Designing a minibinder against a twin-arginine translocation signal protein

The binder covers a target surface where arginine-rich loops and helices adjoin strands bearing aromatic side chains. The target is a Pseudomonadota protein annotated as twin-arginine translocation pathway signal. Every structure and effect described here is computed, not measured.

Target sequence: MKELSRRRFLAVSAATAAAVSAGPAMAKVGKSRNLKMRNLHTGERLNTAYWANGDYDGSGLKQFNRLLRDHRANEVTRMDPKLFDIVYKIKQKLNYNGEIEIISGYRSPKTNAKLRAAGRGVARRSYHTRGMALDIRMPGVALSKVRKAALDLKAGGVGFYPKSNFVHVDTGPVRRW

Starting binder sequence: MKLDFEFDFDDYETAQGIAEEMPDLDEAIKYLKEQIKKSGKNSKRYKKLLKFFKEIRKFYENE

Modelled complex:
Amino acid sequence: MKELSRRRFLAVSAATAAAVSAGPAMAKVGKSRNLKMRNLHTGERLNTAYWANGDYDGSGLKQFNRLLRDHRANEVTRMDPKLFDIVYKIKQKLNYNGEIEIISGYRSPKTNAKLRAAGRGVARRSYHTRGMALDIRMPGVALSKVRKAALDLKAGGVGFYPKSNFVHVDTGPVRRW
Amino acid sequence: MKLDFEFDFDDYETAQGIAEEMPDLDEAIKYLKEQIKKSGKNSKRYKKLLKFFKEIRKFYENE
Repeated sequence: MKELSRRRFLAVSAATAAAVSAGPAMAKVGKSRNLKMRNLHTGERLNTAYWANGDYDGSGLKQFNRLLRDHRANEVTRMDPKLFDIVYKIKQKLNYNGEIEIISGYRSPKTNAKLRAAGRGVARRSYHTRGMALDIRMPGVALSKVRKAALDLKAGGVGFYPKSNFVHVDTGPVRRW
Repeated sequence: MKLDFEFDFDDYETAQGIAEEMPDLDEAIKYLKEQIKKSGKNSKRYKKLLKFFKEIRKFYENE
């Protein structure tokens, strides 16, 4: 399997069109984009495609939405599918094929209200409460490399939490902290 | 699972909320200084977050 640039490999690559191809040539370049994730709060694991046959895979997205649910409220939301593109592109840039550990995904309004009741006074609309953010790390990869790969995408916000050992990514405006 | 021993969950949620609402680190730091001034002795979390955002700003300035 030939490794292509992010754009050539992940988008619509026609590389090796002369290859065997059991079906339409798009099967090789439009192959599934798999993510292997572990929810660190529930211990649940998932290794499946979020993208296949040139589009987001509804069954895979549904499974990831459940994996990334607010575990305290046991509430599922539709995660922004672009989050999976961000994480996938990061793993590709880093040539990472291991399990991506999820520290936080969806945070329901109930869980967010608990935060506000504890005397915070700042965030009213976290991207986590909109299904637009993930807190991740990639075991065996220096966290600074995950951060740099995320920043290079310019696909949303990137937060760096080195002491807690995770990187925040979101699909909001491009910014860093 | 091992998280930052200096931050509890509420600290992280507040830090992320400030970062998401403010346009950059300088505005986040300015906001926190104002909240500390207004909060008096209820400013323990804001002081911790101010230190965090200052450390992150310094990290990026040296990069």

Each step makes replacements in the baseline, the best binder so far. The binder has three helices and 63 residues, so higher residue numbers always belong to the target.

1. Q: Binder Tyr60 rests against target Arg147, Arg176 and Trp177, hydrogen-bonding to the Trp177 backbone, while Glu63 salt-bridges Arg147. Is Tyr60→Gln/Glu63→Trp predicted to strengthen or weaken binding?
A: Predicted to weaken it. The variant cannot be placed reliably. Losing the ring, the salt bridge or both may loosen the end of helix 3.

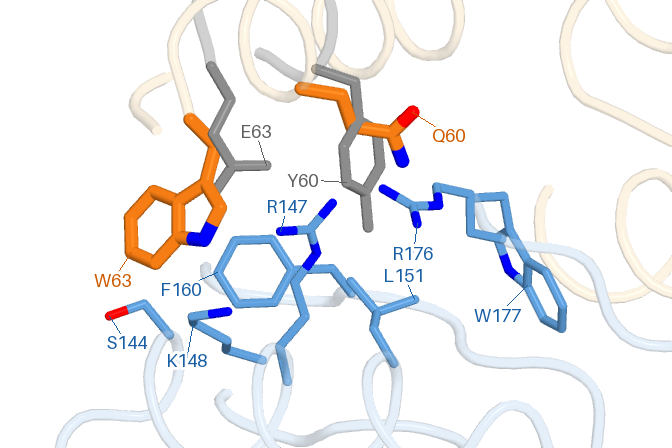
Tyr60→Gln/Glu63→Trp near target Arg147, Arg176 and Trp177, with old side chains gray, new ones orange and target residues blue. Throughout, dashed lines are the polar contacts of just the one model drawn; the text follows the consensus of the predictions, so the two can differ.

2. Q: Binder Tyr12 touches target Tyr161 and Phe166 and hydrogen-bonds to Ser164; Tyr31 touches Val122. Following Tyr12→Asn/Tyr31→Phe, how does binding compare with the baseline?
A: It is predicted to be comparable, and the baseline stays. Asn12 keeps the Ser164 bond and Phe166 contact, which may suffice. Phe31 makes no lasting contact.

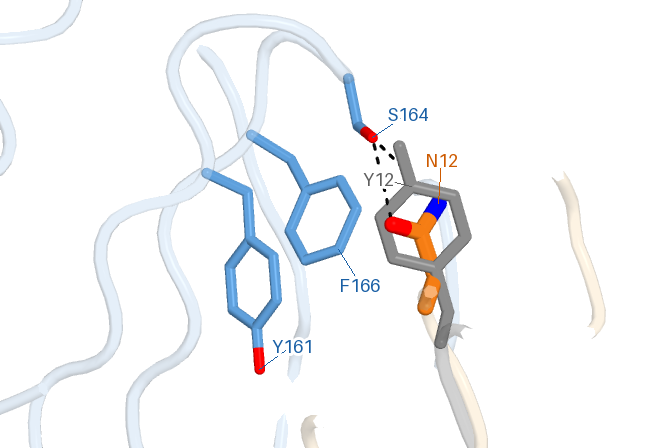
Tyr12→Asn beside target Tyr161, Ser164 and Phe166.

3. Q: Binder Glu13 salt-bridges target Arg107 and touches Leu115; Ala15 grazes Tyr161. Is Glu13→Met/Ala15→Ser an improvement or a regression?
A: A predicted regression. The new contacts are uncertain, but methionine cannot pair with arginine's charge, a plausible cost.

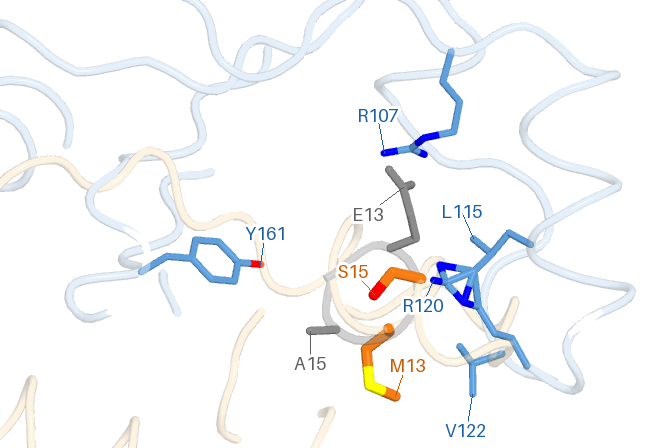
Glu13→Met/Ala15→Ser overlaid on the baseline pose, near target Arg107, Leu115 and Tyr161.

4. Q: Binder Ile18 brushes target Val122, and Arg45 sits near the similarly charged Arg120. Does Ile18→Met/Arg45→Leu weaken or strengthen binding?
A: It weakens predicted binding, leaving no dependable pose. Removing a repulsion ought to help, so the contacts do not explain this.

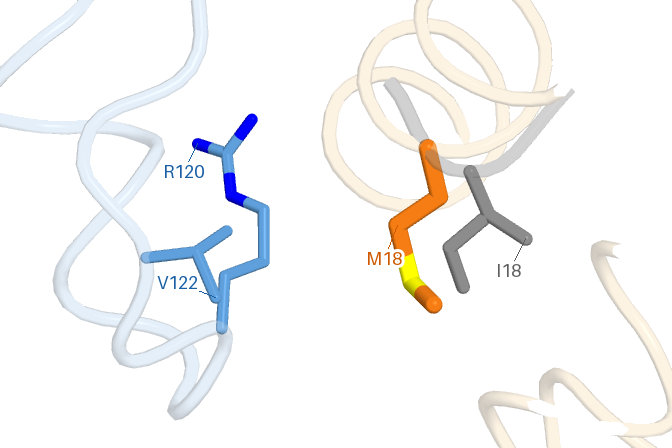
Ile18→Met near target Arg120 and Val122.

5. Q: Binder Glu13 pairs with target Arg107, and Phe53 lies against Trp177. Say we introduce Glu13→Lys/Phe53→Lys: gain, loss or no real change?
A: A predicted loss, with placement unresolved. Lys13 may repel Arg107, and Lys53 gives up aromatic packing; either could be responsible.

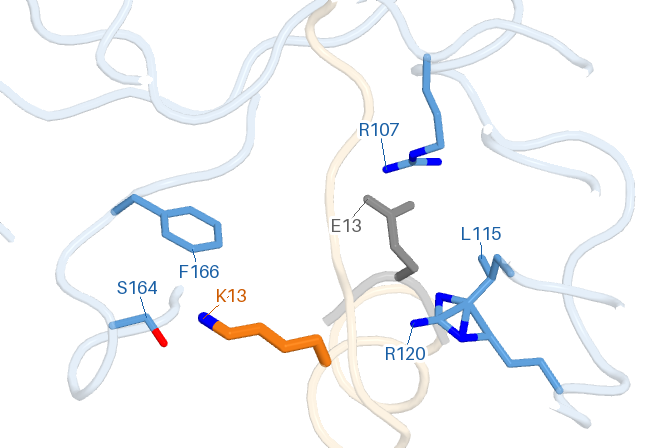
Glu13→Lys overlaid on the baseline pose, near target Arg107, Leu115 and Arg120.

6. Q: Binder Ile18 grazes target Val122, while Leu25 in helix 2 meets Trp177. Is Ile18→Lys/Leu25→Ile harmful or helpful to the complex?
A: Predicted to be harmful, and no clear arrangement emerges. Positive charge near the target's arginines, or altered branching beside Trp177, may fit poorly.

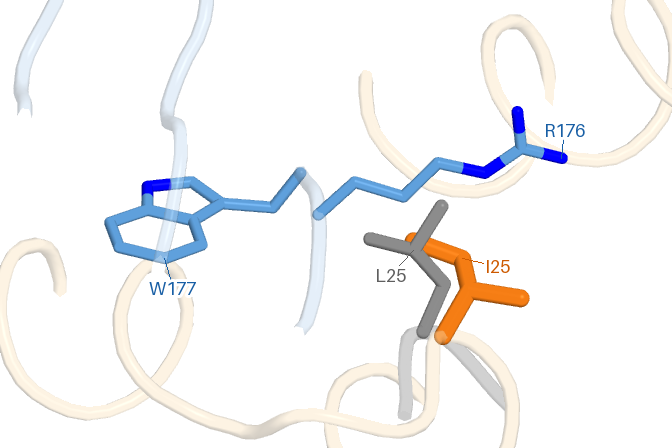
Leu25→Ile overlaid on the baseline pose, beside target Arg176 and Trp177.

7. Q: Binder Leu25 touches target Trp177, and Phe59 lies against Arg147 and Phe160. Is Leu25→Glu/Phe59→Tyr predicted to strengthen or weaken binding?
A: Predicted to weaken it. The pose is uncertain, but both replacements add polarity where nonpolar packing may be preferred.

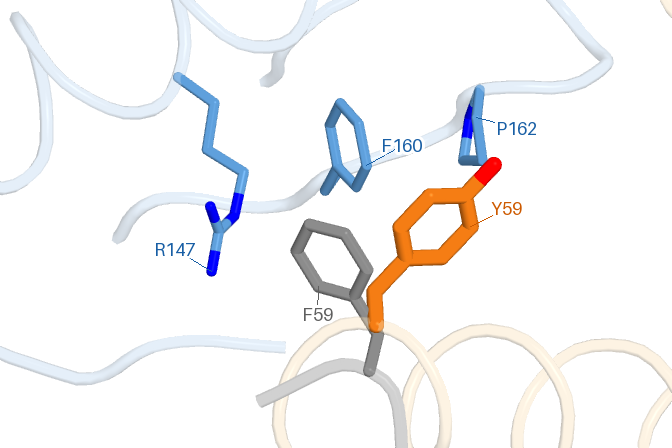
Phe59→Tyr near target Arg147, Phe160 and Pro162.

8. Q: Binder Ala19 nestles against target Trp177, and Glu55 salt-bridges Lys163. Following Ala19→Tyr/Glu55→Ser, how does the binder compare with the baseline?
A: It is predicted to bind worse, without a trustworthy pose. Tyrosine may crowd Trp177, while serine forfeits the charge pair.

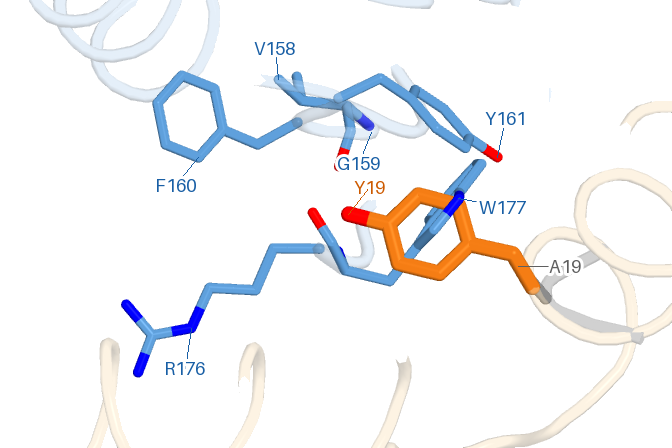
Ala19→Tyr overlaid on the baseline pose, near target Phe160, Tyr161 and Trp177.

9. Q: In binder helix 3, Ile56 touches target Trp177, and Phe59 touches Arg147 and Phe160. Is Ile56→Lys/Phe59→Leu an improvement or a regression?
A: A predicted improvement, and the new baseline. Lys56 lies along Phe160 and Trp177 and hydrogen-bonds to the Phe160 backbone. Leu59 retains Phe160, and binder Phe52 gains Trp177. Lysine's long stem and polar tip may suit this aromatic patch, though neither replacement is tested alone.

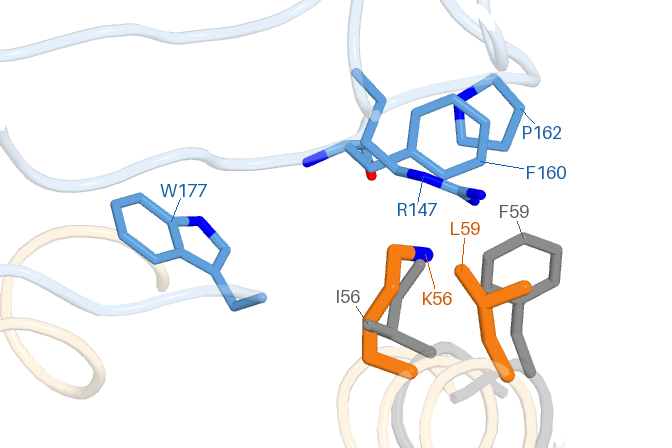
Ile56→Lys/Phe59→Leu near target Arg147, Phe160 and Trp177.

10. Q: Binder Asp10 now skims target Lys114 and Leu115; Glu21 touches Val122 and salt-bridges Arg125. Does Asp10→Ser/Glu21→Asp weaken or strengthen binding?
A: Neither; predicted binding is steady, and the baseline stays. Ser10 grazes Arg120, and Asp21 has no stable partner. Binder Gln16 settles against His168, perhaps offsetting lost contacts.

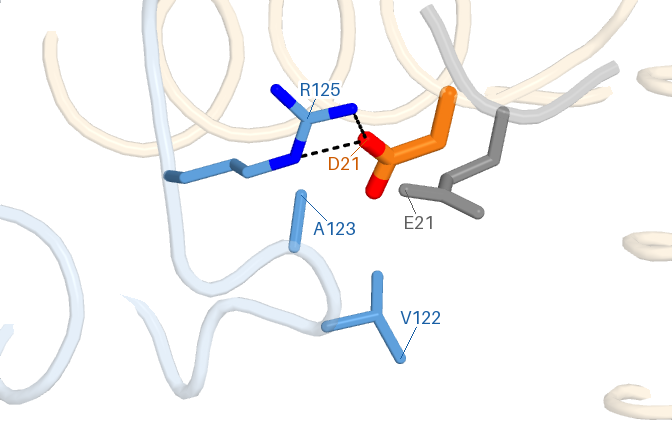
Glu21→Asp near target Val122, Ala123 and Arg125.

11. Q: Binder Tyr12 contacts target Tyr161 and Ser164, while Tyr46 has no consistent target partner. Say we introduce Tyr12→Arg/Tyr46→Glu: gain, loss or no real change?
A: No real change is predicted, so neither is kept. Arg12 rests on Phe166, again suggesting that this position needs no ring.

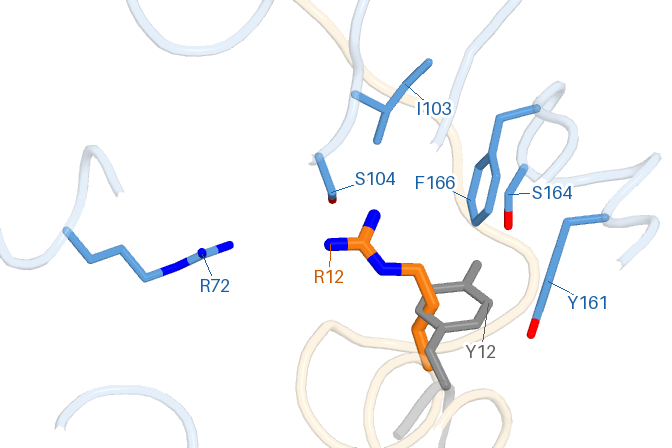
Tyr12→Arg near target Tyr161, Ser164 and Phe166.

12. Q: Binder loop residue Asp4 brushes target Lys163 and Ser164, and Gln35 makes no lasting contact. Is Asp4→Ala/Gln35→Asn harmful or helpful?
A: Roughly neutral in the prediction, and not kept. Neither new residue engages the target, suggesting peripheral roles. Binder Tyr12 loses its Ser164 bond at no evident cost.

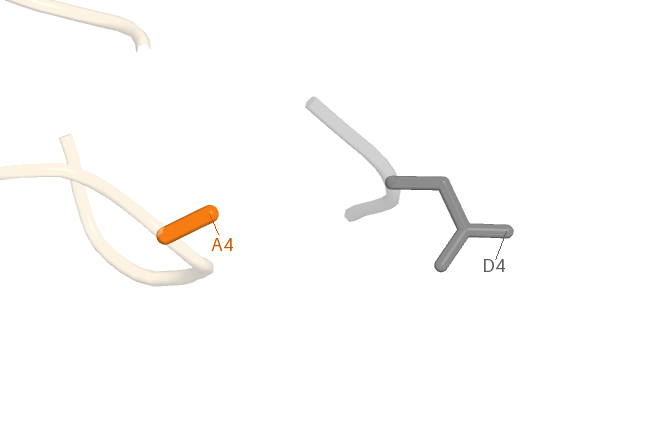
Asp4→Ala with the old binder overlaid on the new pose and no target residue near enough to draw.

13. Q: Binder Asp10 skims target Lys114 and Leu115; Phe52 presses against Tyr161 and Trp177. Is Asp10→Ser/Phe52→Val predicted to strengthen or weaken binding?
A: Predicted to weaken it. Neither new residue holds a contact, binder Phe53 loses Trp177, and Lys56 loses its Phe160 packing. Since step 10 tolerates Ser10, the missing ring is the likelier cause.

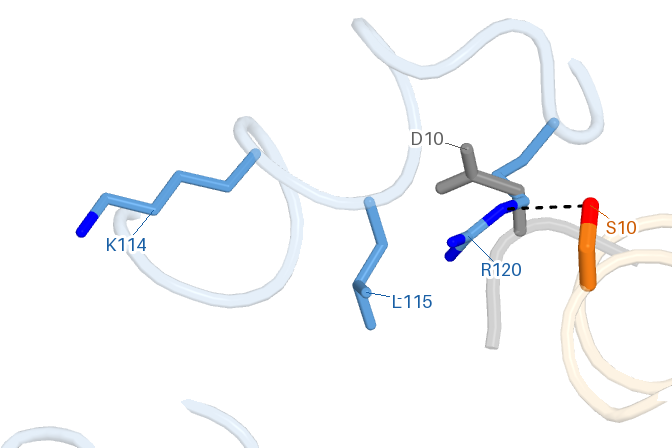
Asp10→Ser near target Lys114, Leu115 and Arg120.

14. Q: Binder Asp10 lightly touches target Lys114 and Leu115, while Lys56 engages Phe160 and Trp177. Following Asp10→Glu/Lys56→Tyr, how does the binder compare with the baseline?
A: It is predicted to bind far worse and cannot be placed with confidence. A rigid ring may not fit where isoleucine and lysine do, though Glu10 could contribute.

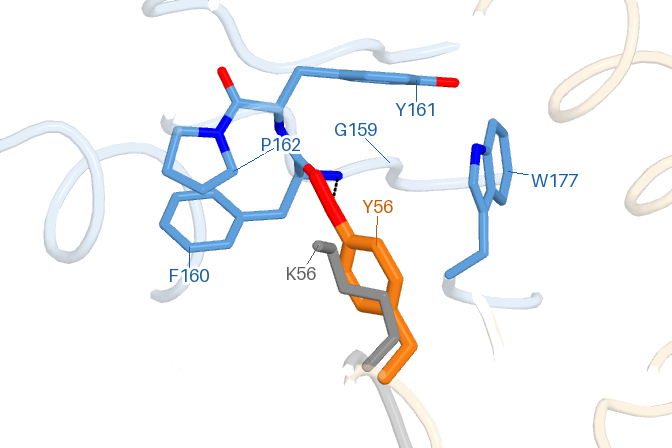
Lys56→Tyr near target Phe160, Tyr161 and Trp177.

15. Q: Binder Tyr12 contacts target Tyr161 and Ser164; Ala19 touches Trp177 and makes a backbone hydrogen bond to Arg175. Is Tyr12→Val/Ala19→Tyr an improvement or a regression?
A: A large predicted regression, with no reliable pose. Position 12 tolerates other replacements, and Tyr19 also features in step 8's loss, so crowding at Trp177 is the stronger suspect.

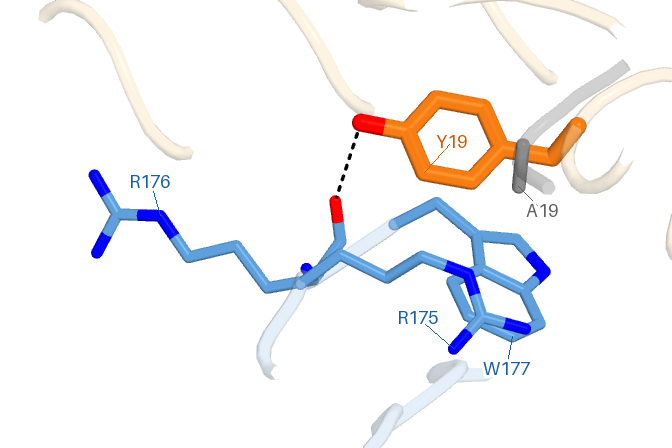
Ala19→Tyr beside target Arg175, Arg176 and Trp177.

16. Q: Binder Glu55 now only grazes target Lys163, and Leu59 rests on Phe160. Does Glu55→Ile/Leu59→Ile weaken or strengthen binding?
A: It weakens modelled binding. Ile55 finds no steady partner, Ile59 merely brushes Arg147, and binder Glu13 loses packing. Isoleucine branches near the backbone, which may suit both the helix and the reach to Phe160 less well.

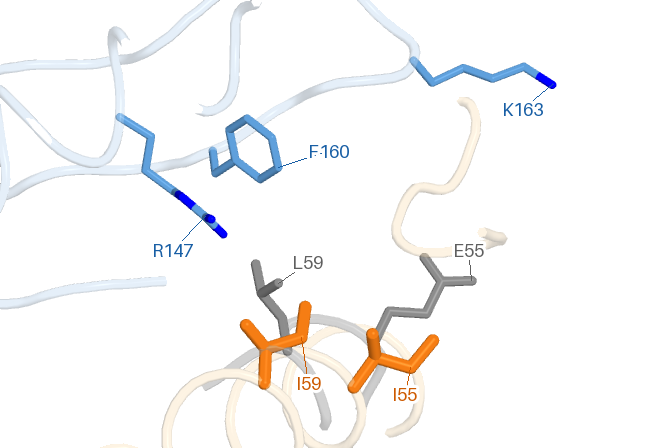
Glu55→Ile/Leu59→Ile near target Arg147, Phe160 and Lys163.

17. Q: Binder Gln16 just reaches target His168, and Ala19 contacts Arg175 and Trp177. Say we introduce Gln16→Asp/Ala19→Lys: gain, loss or no real change?
A: A predicted gain, and both join the baseline. Asp16 salt-bridges Arg107 and hydrogen-bonds to Tyr161, while Lys19 keeps alanine's contacts, perhaps bending where tyrosine cannot. Binder Glu20 pairs with Arg125, although Lys56 loses its backbone bond to Phe160. Better charge matching plausibly helps.

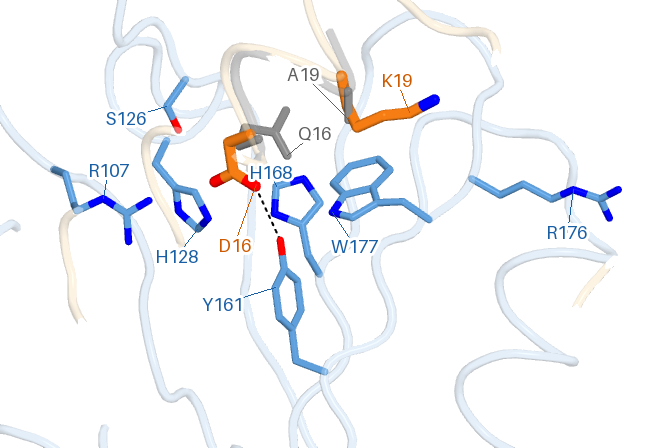
Gln16→Asp/Ala19→Lys near target Arg107, Tyr161, His168 and Trp177.

18. Q: In binder helix 1, Phe9 now touches target Arg107 and Leu115, and Asp10 touches Leu115. Is Phe9→Glu/Asp10→Leu harmful or helpful?
A: Predicted to be helpful, and both are kept. Glu9 salt-bridges Arg72 and Arg107, while Leu10 lies against Leu115, Arg116 and Gly119. Binder Glu13 gains a hydrogen bond to Ser126, and Glu21 pairs with Arg124. Together the replacements appear to match acid to arginines and hydrocarbon to leucine.

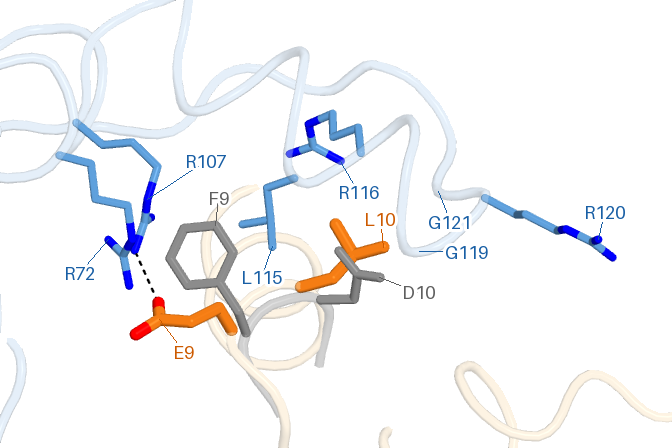
Phe9→Glu/Asp10→Leu near target Arg72, Arg107, Leu115 and Arg116.

The best design combines Phe9→Glu/Asp10→Leu/Gln16→Asp/Ala19→Lys/Ile56→Lys/Phe59→Leu. It is predicted to bind far better than the starting binder, with a confidently modelled interface.

Final binder sequence: MKLDFEFDELDYETADGIKEEMPDLDEAIKYLKEQIKKSGKNSKRYKKLLKFFKEKRKLYENE

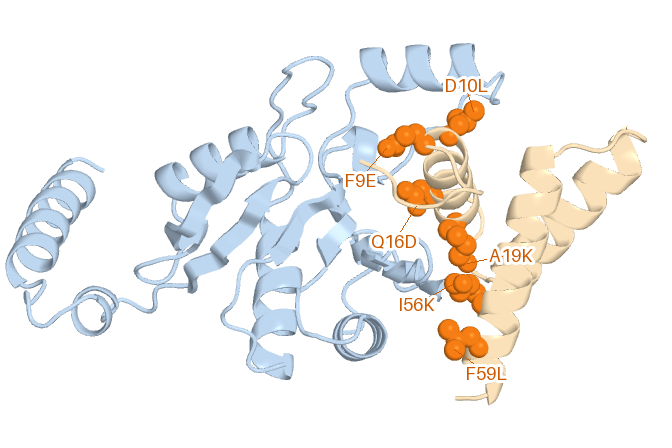
The final complex, with the target pale blue, the binder pale orange and changed side chains as orange spheres.

The predictions favor a binder that meets two kinds of surface, though paired replacements leave individual contributions inferred. Toward the target's arginines they favor acids: binder Glu9 and Glu13 at Arg107, Glu20 at Arg130, Glu21 at Arg124 and Glu63 at Arg147. Nearby, binder Asp16 hydrogen-bonds to Tyr161, and nonpolar Leu10 covers Leu115.

Around target Phe160, Tyr161 and Trp177, they favor rings at binder positions 52, 53 and 60, leucine at 59, and flexible lysines at 19 and 56. Position 12 accepts tyrosine, asparagine or arginine. They disfavor variants that put bulky tyrosine at 19 or 56, remove the acid at 13, strip those helix 3 rings, or place isoleucine at both 55 and 59.